Substitutions in a minibinder against a Bacteroidota phosphohydrolase

The target was a phosphohydrolase from Bacteroidota.

Target sequence: MILKATEFAANKHRGQFRKGNLNTPYINHPIKVAYILERAGINDEEVLAAAILHDVIEDTDVTYSDIKNIFNERVADVVLEVSDDKELTKDERKDRQVKNAPRLSYEAKLIRIADKICNIQDVCGKDVPDWSYERKYEYLEWAKNVVDQIAGTHEVLENLFYDEHRWGRLKI

Starting binder sequence: MTSSEIYKELSKIEDVLLEIAIEMRKDPNGDPKVMKDILEILLKIKEMKEIVIDRMVEEQNEEEEDQ

Here is the predicted structure of the unmutated complex.
């Protein structure tokens, strides 16, 4: 399941790149999210596949029905839960992530935490050009506000998140 | 002390040292040798926490296999 999800996501994200100086292929992000989950002891293949697929609805022409038919309903449901509405402004999407976090399924909560770990590592690393200290700090605090809403989900994964948040404060 | 409790206590020490490092970075009179030593201690704590995390993951997997 995981290799099938990776091939599918890599094809759909073709020609997309992470923001930053290195022009990293976008597929590296969902792979890293799935890797963090696995390193935290999460081995459910449907959760790992959903993590690999978590941006395909948001950032490509892939639909919920495509994922349901190619994989299954559980994977499609989880990917849909973590897909932002691109019709909303950036601020509206960020606010919704905080407010809606408690309503996420357990699987979606895991992916949301791992995604914030990855994003903090990128934002606080050397590969985010033109972000001010204030923009990085606001991102750190927003990410913490999201994860705070789902405290009690998974101890190891939450420990990793709060470590990245603390170290991020030093790096910015 | 459990693996979880060890992790939490190491995190408290790490938090204090991170706050000191953040404030020293802002201080033009901050001693570079003291700052270097604080960062080395922080990296050592990070290494210890990685070992403790691996132990916590192993404990999780053992519990799941018994279920």
């Amino acid at each position: 399941m995981i290799l099938k999800a990776t091939e599918f996501a890599a094809n759909k994200h073709r020609g997309q790149f992470r923001k930053g100086n290195l022009n990293t292929p976008y597929i590296n992000h969902p792979i890293k999210v799935a890797y963090i989950l696995e390193r935290a002891g999460i081995n459910d293949e449907e959760v790992l596949a959903a993590a690999i697929l978590h941006d395909v609805i948001e950032d490509t022409d892939v639909t919920y029905s495509d994922i349901k038919n190619i994989f299954n309903e559980r994977v499609a449901d989880v990917v849909l839960e973590v897909s932002d509405d691109k019709e909303l402004t950036k601020d509206e999407r960020k606010d919704r992530q905080v407010k809606n976090a408690p309503r996420l399924s357990y699987e979606a909560k895991l992916i949301r935490i791992a995604d914030k770990i990855c994003n903090i590592q990128d934002v606080c690393g050397k590969d985010v050009p033109d972000w001010s200290y204030e923009r990085k700090y606001e991102y750190l605090e927003w990410a913490k506000n999201v994860v705070d809403q789902i405290a009690g989900t998974h101890e190891v994964l939450e420990n990793l998140f709060y470590d990245e948040h603390r170290w991020g404060r030093l790096k910015i | 002390m459990t693996s979880s409790e060890i992790y939490k206590e190491l995190s408290k020490i790490e938090d204090v040292l991170l706050e000191i490092a953040i404030e020293m970075r802002k201080d033009p009179n901050g001693d570079p040798k003291v700052m270097k030593d604080i960062l080395e201690i922080l990296l050592k704590i990070k290494e210890m926490k990685e070992i403790v995390i691996d132990r916590m993951v192993e404990e999780q997997n053992e519990e799941e296999e018994d279920q």

All structures and binding changes described here were computed, not measured, and reflect how a prediction rated each variant's interface.

The first binder mutant, p.Leu43Glu/p.Arg55Leu/p.Met56Trp, improved the modelled interface and became the running best. On the binder's second helix, Met56 had rested against target Glu155 and Val156, and the broader tryptophan ring also reached target Asn159. Position 43 only grazed the target and position 55 made no lasting contact, so the ring was a plausible but unproven source of the gain. Binder Lys8 also gained a salt bridge to target Glu155, while binder Ser4 lost its hydrogen bond there.

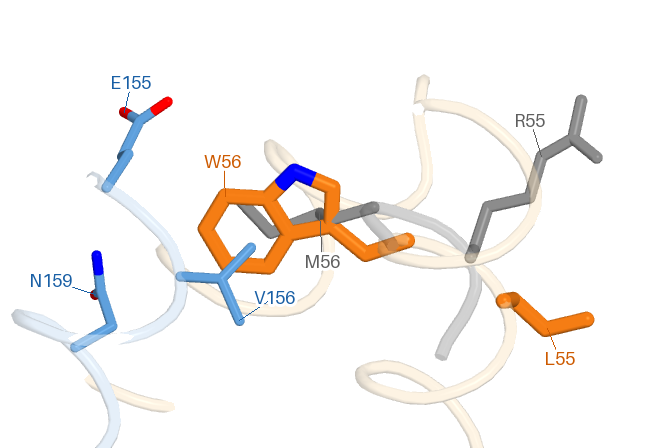
The p.Met56Trp and p.Arg55Leu sites with target Glu155, Val156 and Asn159, showing old side chains in gray, new ones in orange and target residues in blue. Each close-up shows one of several predicted models, with close polar atoms joined by dashes; the text goes by what most predictions agree on, which may be fewer bonds.

With p.Lys8Leu/p.Glu59Asp, predicted binding was essentially unchanged, and the running best stayed. Leucine at position 8, on the first helix, gave up the salt bridge to target Glu155, while position 59 remained out of steady contact. That bridge appeared dispensable.

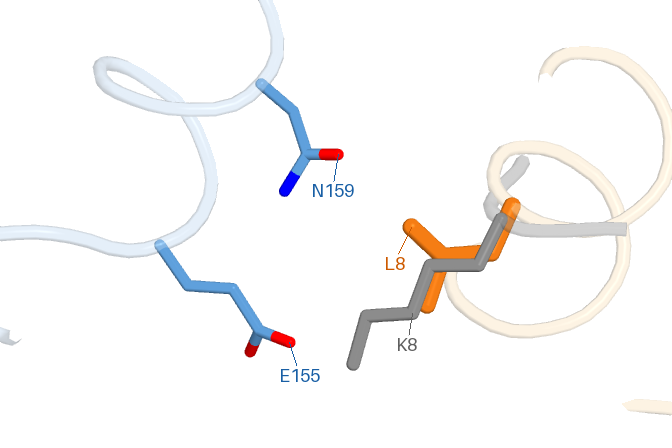
The p.Lys8Leu substitution beside target Glu155 and Asn159.

The mutant p.Leu42Ala/p.Gln60Met performed on a par with the running best in silico and was set aside. On the second helix, alanine still met target Trp167 as leucine had, and methionine settled against target Val156, which glutamine had only brushed. Binder Leu39 and Glu43 gained contacts near position 42, perhaps compensating for its smaller side chain.

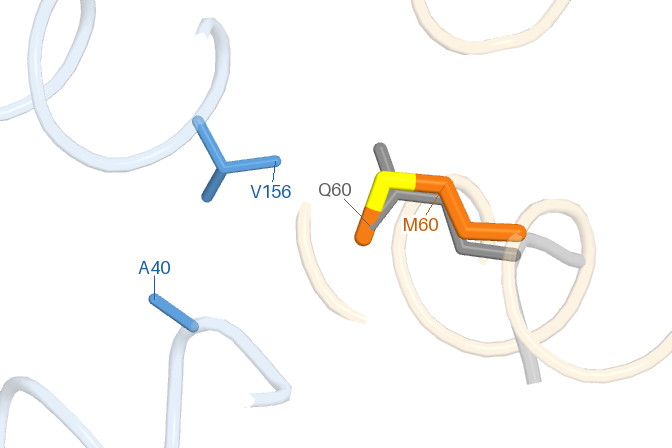
The p.Gln60Met substitution beside target Ala40 and Val156.

Next, p.Lys8Asn/p.Glu43Arg/p.Val57Ile was predicted to impair binding and was dropped. Asn8 lost the salt bridge to target Glu155, though that loss had been tolerated with leucine. Arg43 remained peripheral, and Ile57 touched target Val156 as well as Ala40. These contacts offered no clear explanation for the decline.

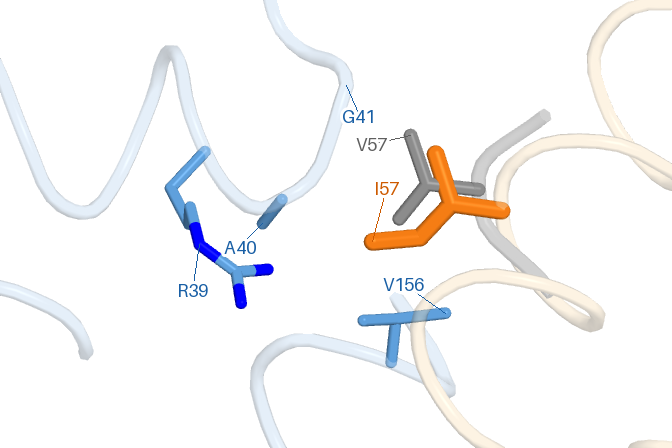
The p.Val57Ile substitution among target Arg39, Ala40, Gly41 and Val156.

The pair p.Ser4Arg/p.Asn61Leu outperformed the running best in silico and replaced it. Near the start of the first helix, Ser4 had no stable partner, whereas the long, positive arginine lay along target Glu155 and formed a salt bridge with it. Late in the second helix, leucine covered target loop residue Gly41, which asparagine had scarcely reached. Binder Gln60 also gained a hydrogen bond to the backbone of target Ala40. Either substitution could have helped.

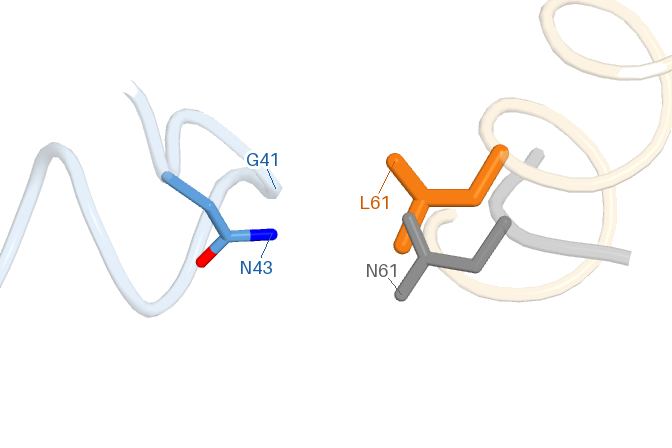
The p.Asn61Leu substitution beside target Gly41 and Asn43.

For p.Leu18Met/p.Leu42Gly, the modelled interface deteriorated sharply, and neither substitution was kept. Leu18, on the first helix, had nestled against target Arg166, Trp167 and Leu170. Methionine lost the tryptophan contact, Gly42 nearly lost it too, and the binder's salt bridge from Glu19 to target Arg169 disappeared. Less cover for the indole ring, along with glycine's tendency to loosen helices, may have been responsible.

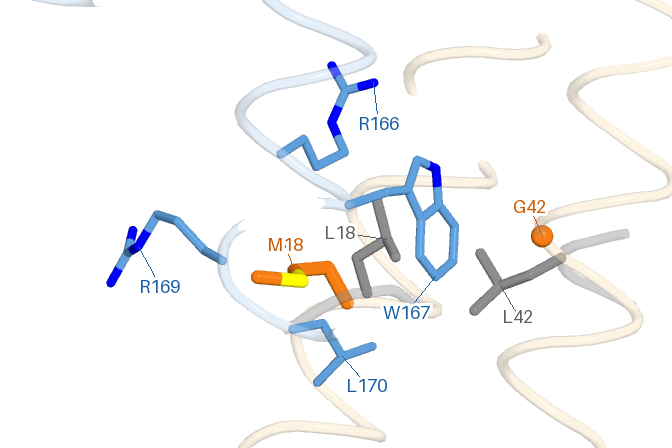
The p.Leu18Met and p.Leu42Gly substitutions with target Arg166, Trp167, Arg169 and Leu170.

The mutant p.Arg4Gln/p.Glu43His/p.Asp54Asn was expected to be a weaker binder than the running best and was discarded. Gln4 and Asn54 exchanged salt bridges for hydrogen bonds to target Glu155 and Arg39, respectively, and binder Glu50 also let go of target Arg39. Although His43 leaned on target Trp167, the lost charge pairs probably mattered more.

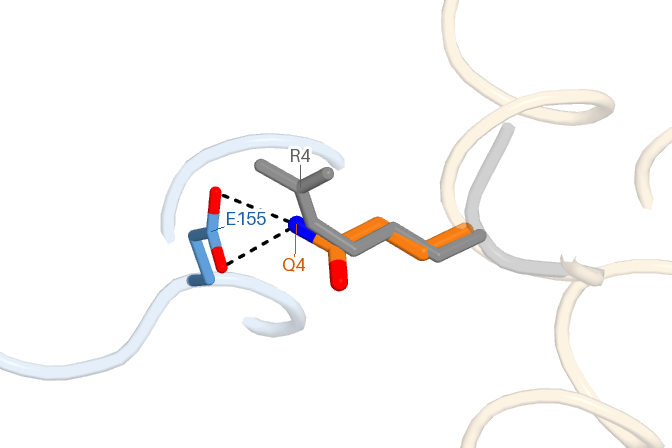
The p.Arg4Gln substitution beside target Glu155.

Introducing p.Arg25Lys/p.Leu42Ala left the modelled interface about level, so the running best stood. Arg25, late in the first helix, had donated hydrogen bonds to the backbone of target Arg169, Leu170 and Ile172. Lysine kept those to Leu170 and Ile172, suggesting that either positive side chain suited this end of the target helix. Ala42 again maintained contact with target Trp167.

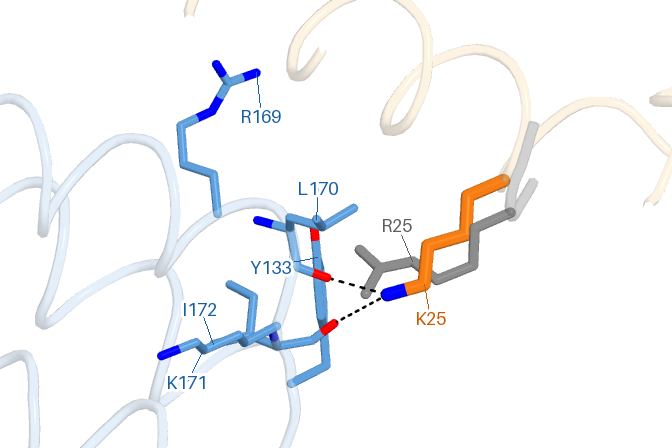
The p.Arg25Lys substitution with target Arg169, Leu170, Lys171 and Ile172.

The combination p.Leu42Pro/p.Val57Ala/p.Gln60Glu underperformed badly in silico and was rejected. Ala57 no longer reached target Val156, and Glu60, lacking glutamine's amide donor, lost the hydrogen bond to the backbone of target Ala40. Pro42 still touched target Trp167, but proline cannot donate a backbone hydrogen bond and may have strained the second helix.

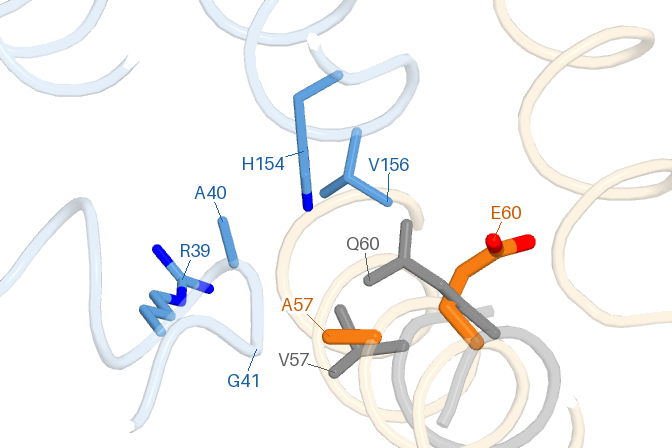
The p.Val57Ala and p.Gln60Glu substitutions near target Ala40, Gly41, His154 and Val156.

With p.Ser11Thr/p.Trp56Val, the modelled interface deteriorated, and the running best was retained. Position 11, on the first helix, stayed at the fringe of target Asp163 and Arg166. Valine only skimmed target Val156, abandoning the ring's contacts with target Glu155 and Asn159, and binder Lys8 lost its salt bridge. The missing bulk at position 56 was the likelier cause.

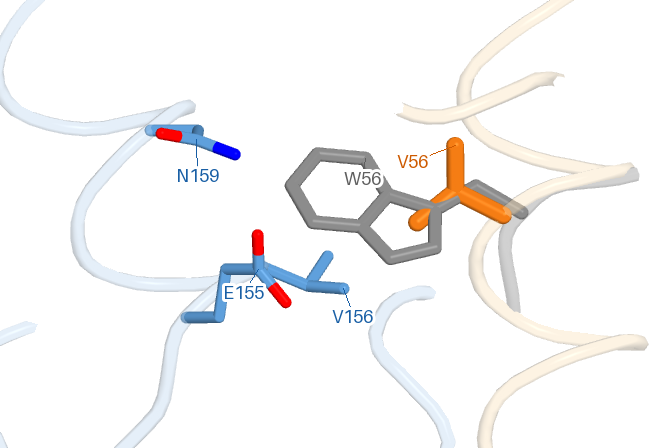
The p.Trp56Val substitution with target Glu155, Val156 and Asn159.

The mutant p.Arg4His/p.Glu14Met was predicted to impair binding severely and went no further. His4 offered target Glu155 a hydrogen bond in place of a salt bridge. On the first helix, Met14 lay against target Arg166 and Trp167 but lost glutamate's hydrogen bond to the indole. Removing a negative charge near target Asp163 apparently did not make up for these losses.

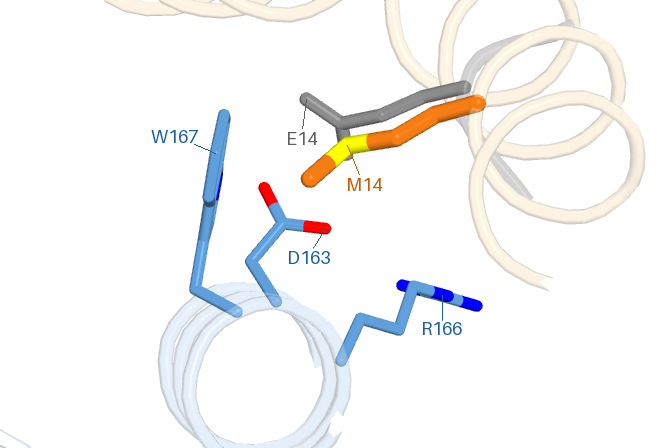
The p.Glu14Met substitution with target Asp163, Arg166 and Trp167.

A much weaker binder was expected from p.Val57Trp/p.Gln60Ile, which was also set aside. Valine had fitted against target Ala40 and Val156, whereas tryptophan met target Ala40 and Gly41. Ile60 lost the backbone hydrogen bond, and binder Glu50 parted from target Arg39. The ring may have been too large for this spot, displacing the helix.

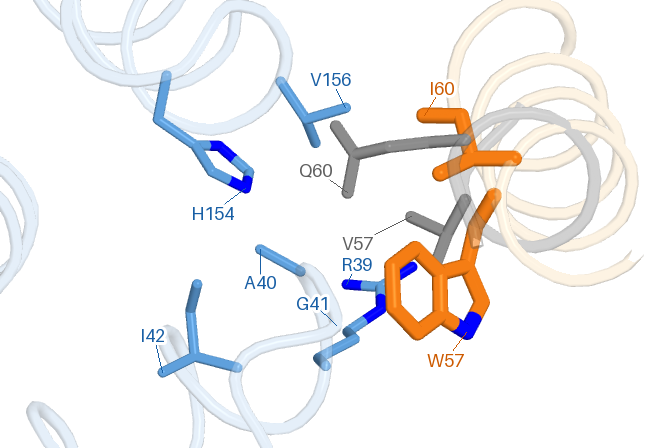
The p.Val57Trp and p.Gln60Ile substitutions near target Arg39, Ala40, Gly41 and Val156.

The substitutions p.Leu39Ile/p.Leu42Asn underperformed the running best in silico and were not kept. Both new side chains on the second helix touched target Trp167, and Asn42 also reached target Leu170. However, binder Glu14 lost its contacts with that tryptophan, including the hydrogen bond. A polar amide may have suited this hydrophobic patch less well than leucine or alanine.

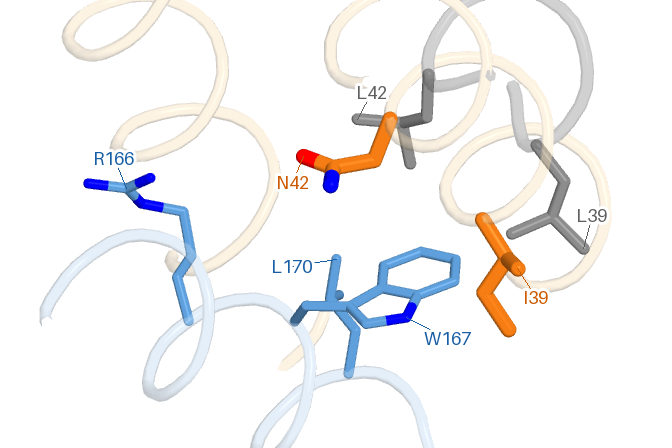
The p.Leu42Asn and p.Leu39Ile substitutions with target Arg166, Trp167 and Leu170.

For p.Leu18Lys/p.Lys46Trp/p.Lys49Tyr, predicted binding fell steeply, and the mutant was dropped. It could not be placed reliably on the target, so its contacts were unknown. Previously, binder Leu18 and Lys46 had both lain against target Trp167, and binder Lys49 had paired with target Asp163. Putting a charge into the hydrophobic patch, crowding it, or removing the salt bridge could each have done harm.

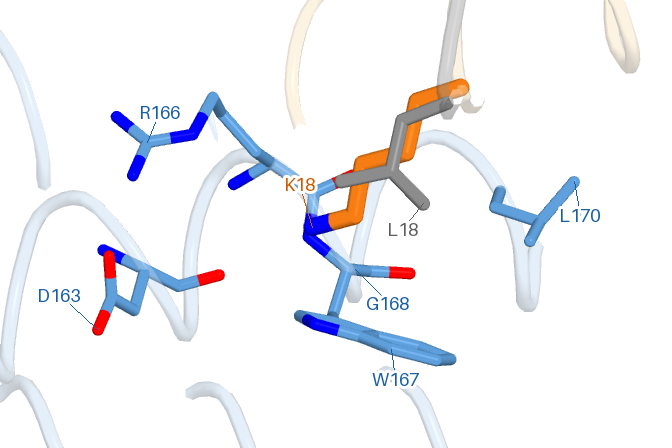
The p.Leu18Lys substitution, laid onto the earlier design's pose, with target Asp163, Arg166, Trp167 and Leu170.

The mutant p.Asp15Ser/p.Gln60Met was predicted to improve binding and became the running best. On the first helix, serine gave up aspartate's salt bridge to target Arg166, a loss that did not explain the gain. Methionine traded the hydrogen bond to target Ala40 for contact with target loop residue His154. That packing may have helped, although Met60 had brought no net gain earlier alongside Ala42, when it met target Val156 instead.

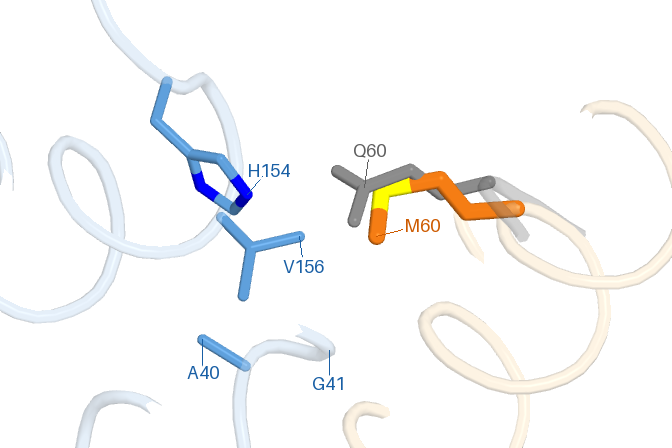
The p.Gln60Met substitution with target Ala40, Gly41, His154 and Val156.

Little changed in silico with p.Arg25Lys/p.Lys26Arg, and the running best remained. Lys25 again kept the backbone hydrogen bonds to target Leu170 and Ile172. Next door, Lys26 had lacked a steady partner, and arginine merely brushed target Tyr133.

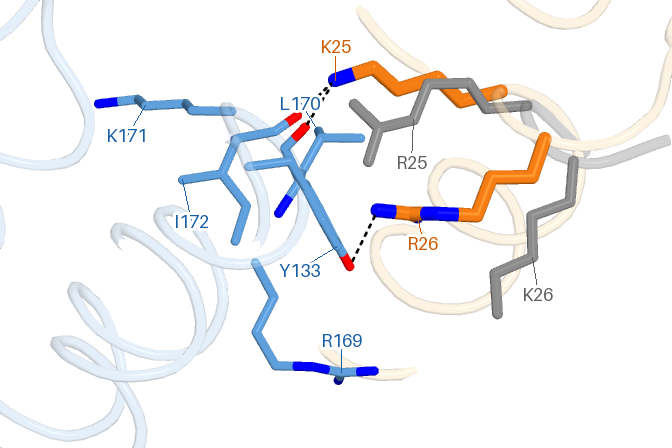
The p.Arg25Lys and p.Lys26Arg substitutions with target Tyr133, Arg169, Leu170 and Ile172.

The pair p.Glu19Asn/p.Trp56Lys was expected to be a far weaker binder and was discarded. No dependable binding pose emerged. The substitutions removed both the acid that had paired with target Arg169 and the ring that had covered target Glu155, Val156 and Asn159, and their effects could not be separated.

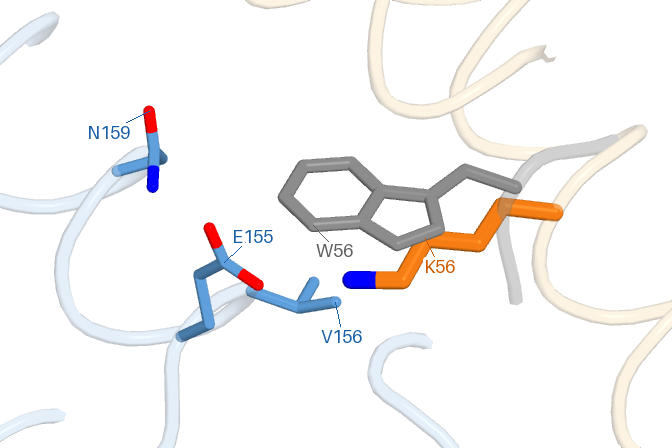
The p.Trp56Lys substitution, laid onto the earlier design's pose, with target Glu155, Val156 and Asn159.

The modelled interface deteriorated greatly with p.Ile22Phe/p.Trp56Leu, so neither was carried forward. On the first helix, isoleucine had sat snugly against target Arg169 and Leu170, which phenylalanine hardly reached despite its size. Leu56 retained only target Val156, and the salt bridges from binder Lys8 and Glu19 vanished. A poorer fit at both ends of the interface seemed likely.

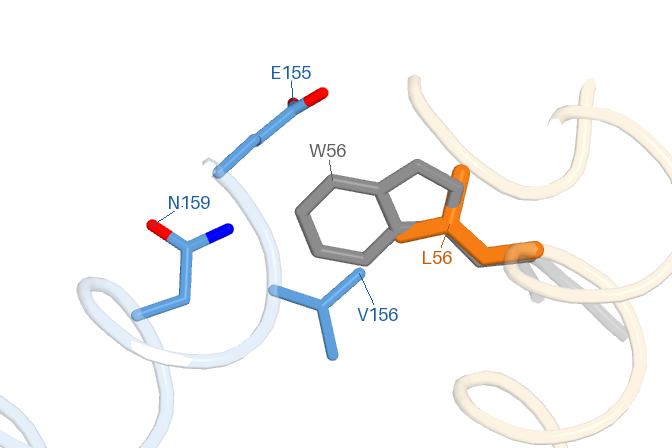
The p.Trp56Leu substitution with target Glu155, Val156 and Asn159.

The mutant p.Ser11Thr/p.Arg25Lys outperformed the running best in silico and was adopted. Thr11 remained marginal to target Asp163 and Arg166, Lys25 bonded to the backbone of target Leu170 and Ile172, and binder Ser15 gained a hydrogen bond to target Arg166. Lys25 had made no net difference in two earlier mutants, while Thr11 had appeared only alongside the loss of Trp56. Threonine may have subtly adjusted the first helix, but the contacts left the cause uncertain.

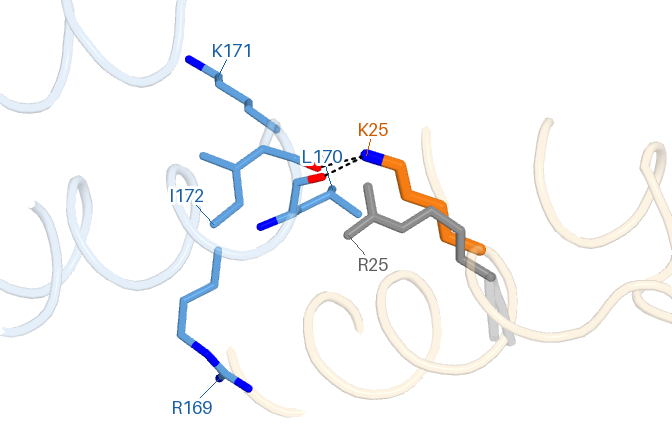
The p.Arg25Lys substitution with target Arg169, Leu170, Lys171 and Ile172.

This was the best design overall. It had a confidently modelled interface and was expected to be a much stronger binder than the starting design. It carried p.Ser4Arg/p.Ser11Thr/p.Asp15Ser/p.Arg25Lys/p.Leu43Glu/p.Arg55Leu/p.Met56Trp/p.Gln60Met/p.Asn61Leu.

Final binder sequence: MTSREIYKELTKIESVLLEIAIEMKKDPNGDPKVMKDILEILEKIKEMKEIVIDLWVEEMLEEEEDQ

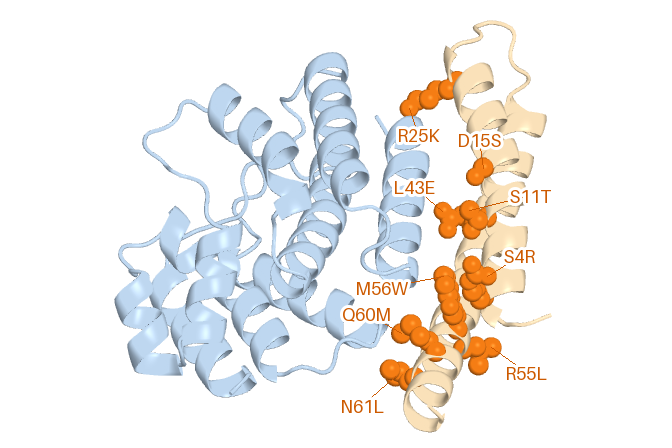
The whole final complex, with the target in pale blue, the binder in pale orange and side chains that differ from the start as orange spheres.

Taken together, the predictions favored a binder that covered two hydrophobic patches on the target. Around target Val156, they favored a broad aromatic at binder position 56, compact hydrophobes at 53 and 57, and methionine and leucine at 60 and 61 reaching the nearby loops. Around target Trp167 and Leu170, they favored binder Leu18 and Ile22, with leucine or alanine at 42 and Glu14 hydrogen-bonding to the indole.

The favored designs also matched the surrounding charges, pairing binder Arg4 with target Glu155, binder Lys49 with target Asp163, binder Glu19 with target Arg169, and binder Glu50 and Asp54 with target Arg39. Lysine or arginine served at binder position 25, while the salt bridges from positions 8 and 15 appeared optional.

Because substitutions were always combined, individual blame remained an inference. Still, the predictions argued against shrinking binder Trp56, placing large rings at 22 or 57, replacing Leu18, putting glycine, proline or asparagine at 42, or removing the charges at 4, 14, 19, 49 and 54.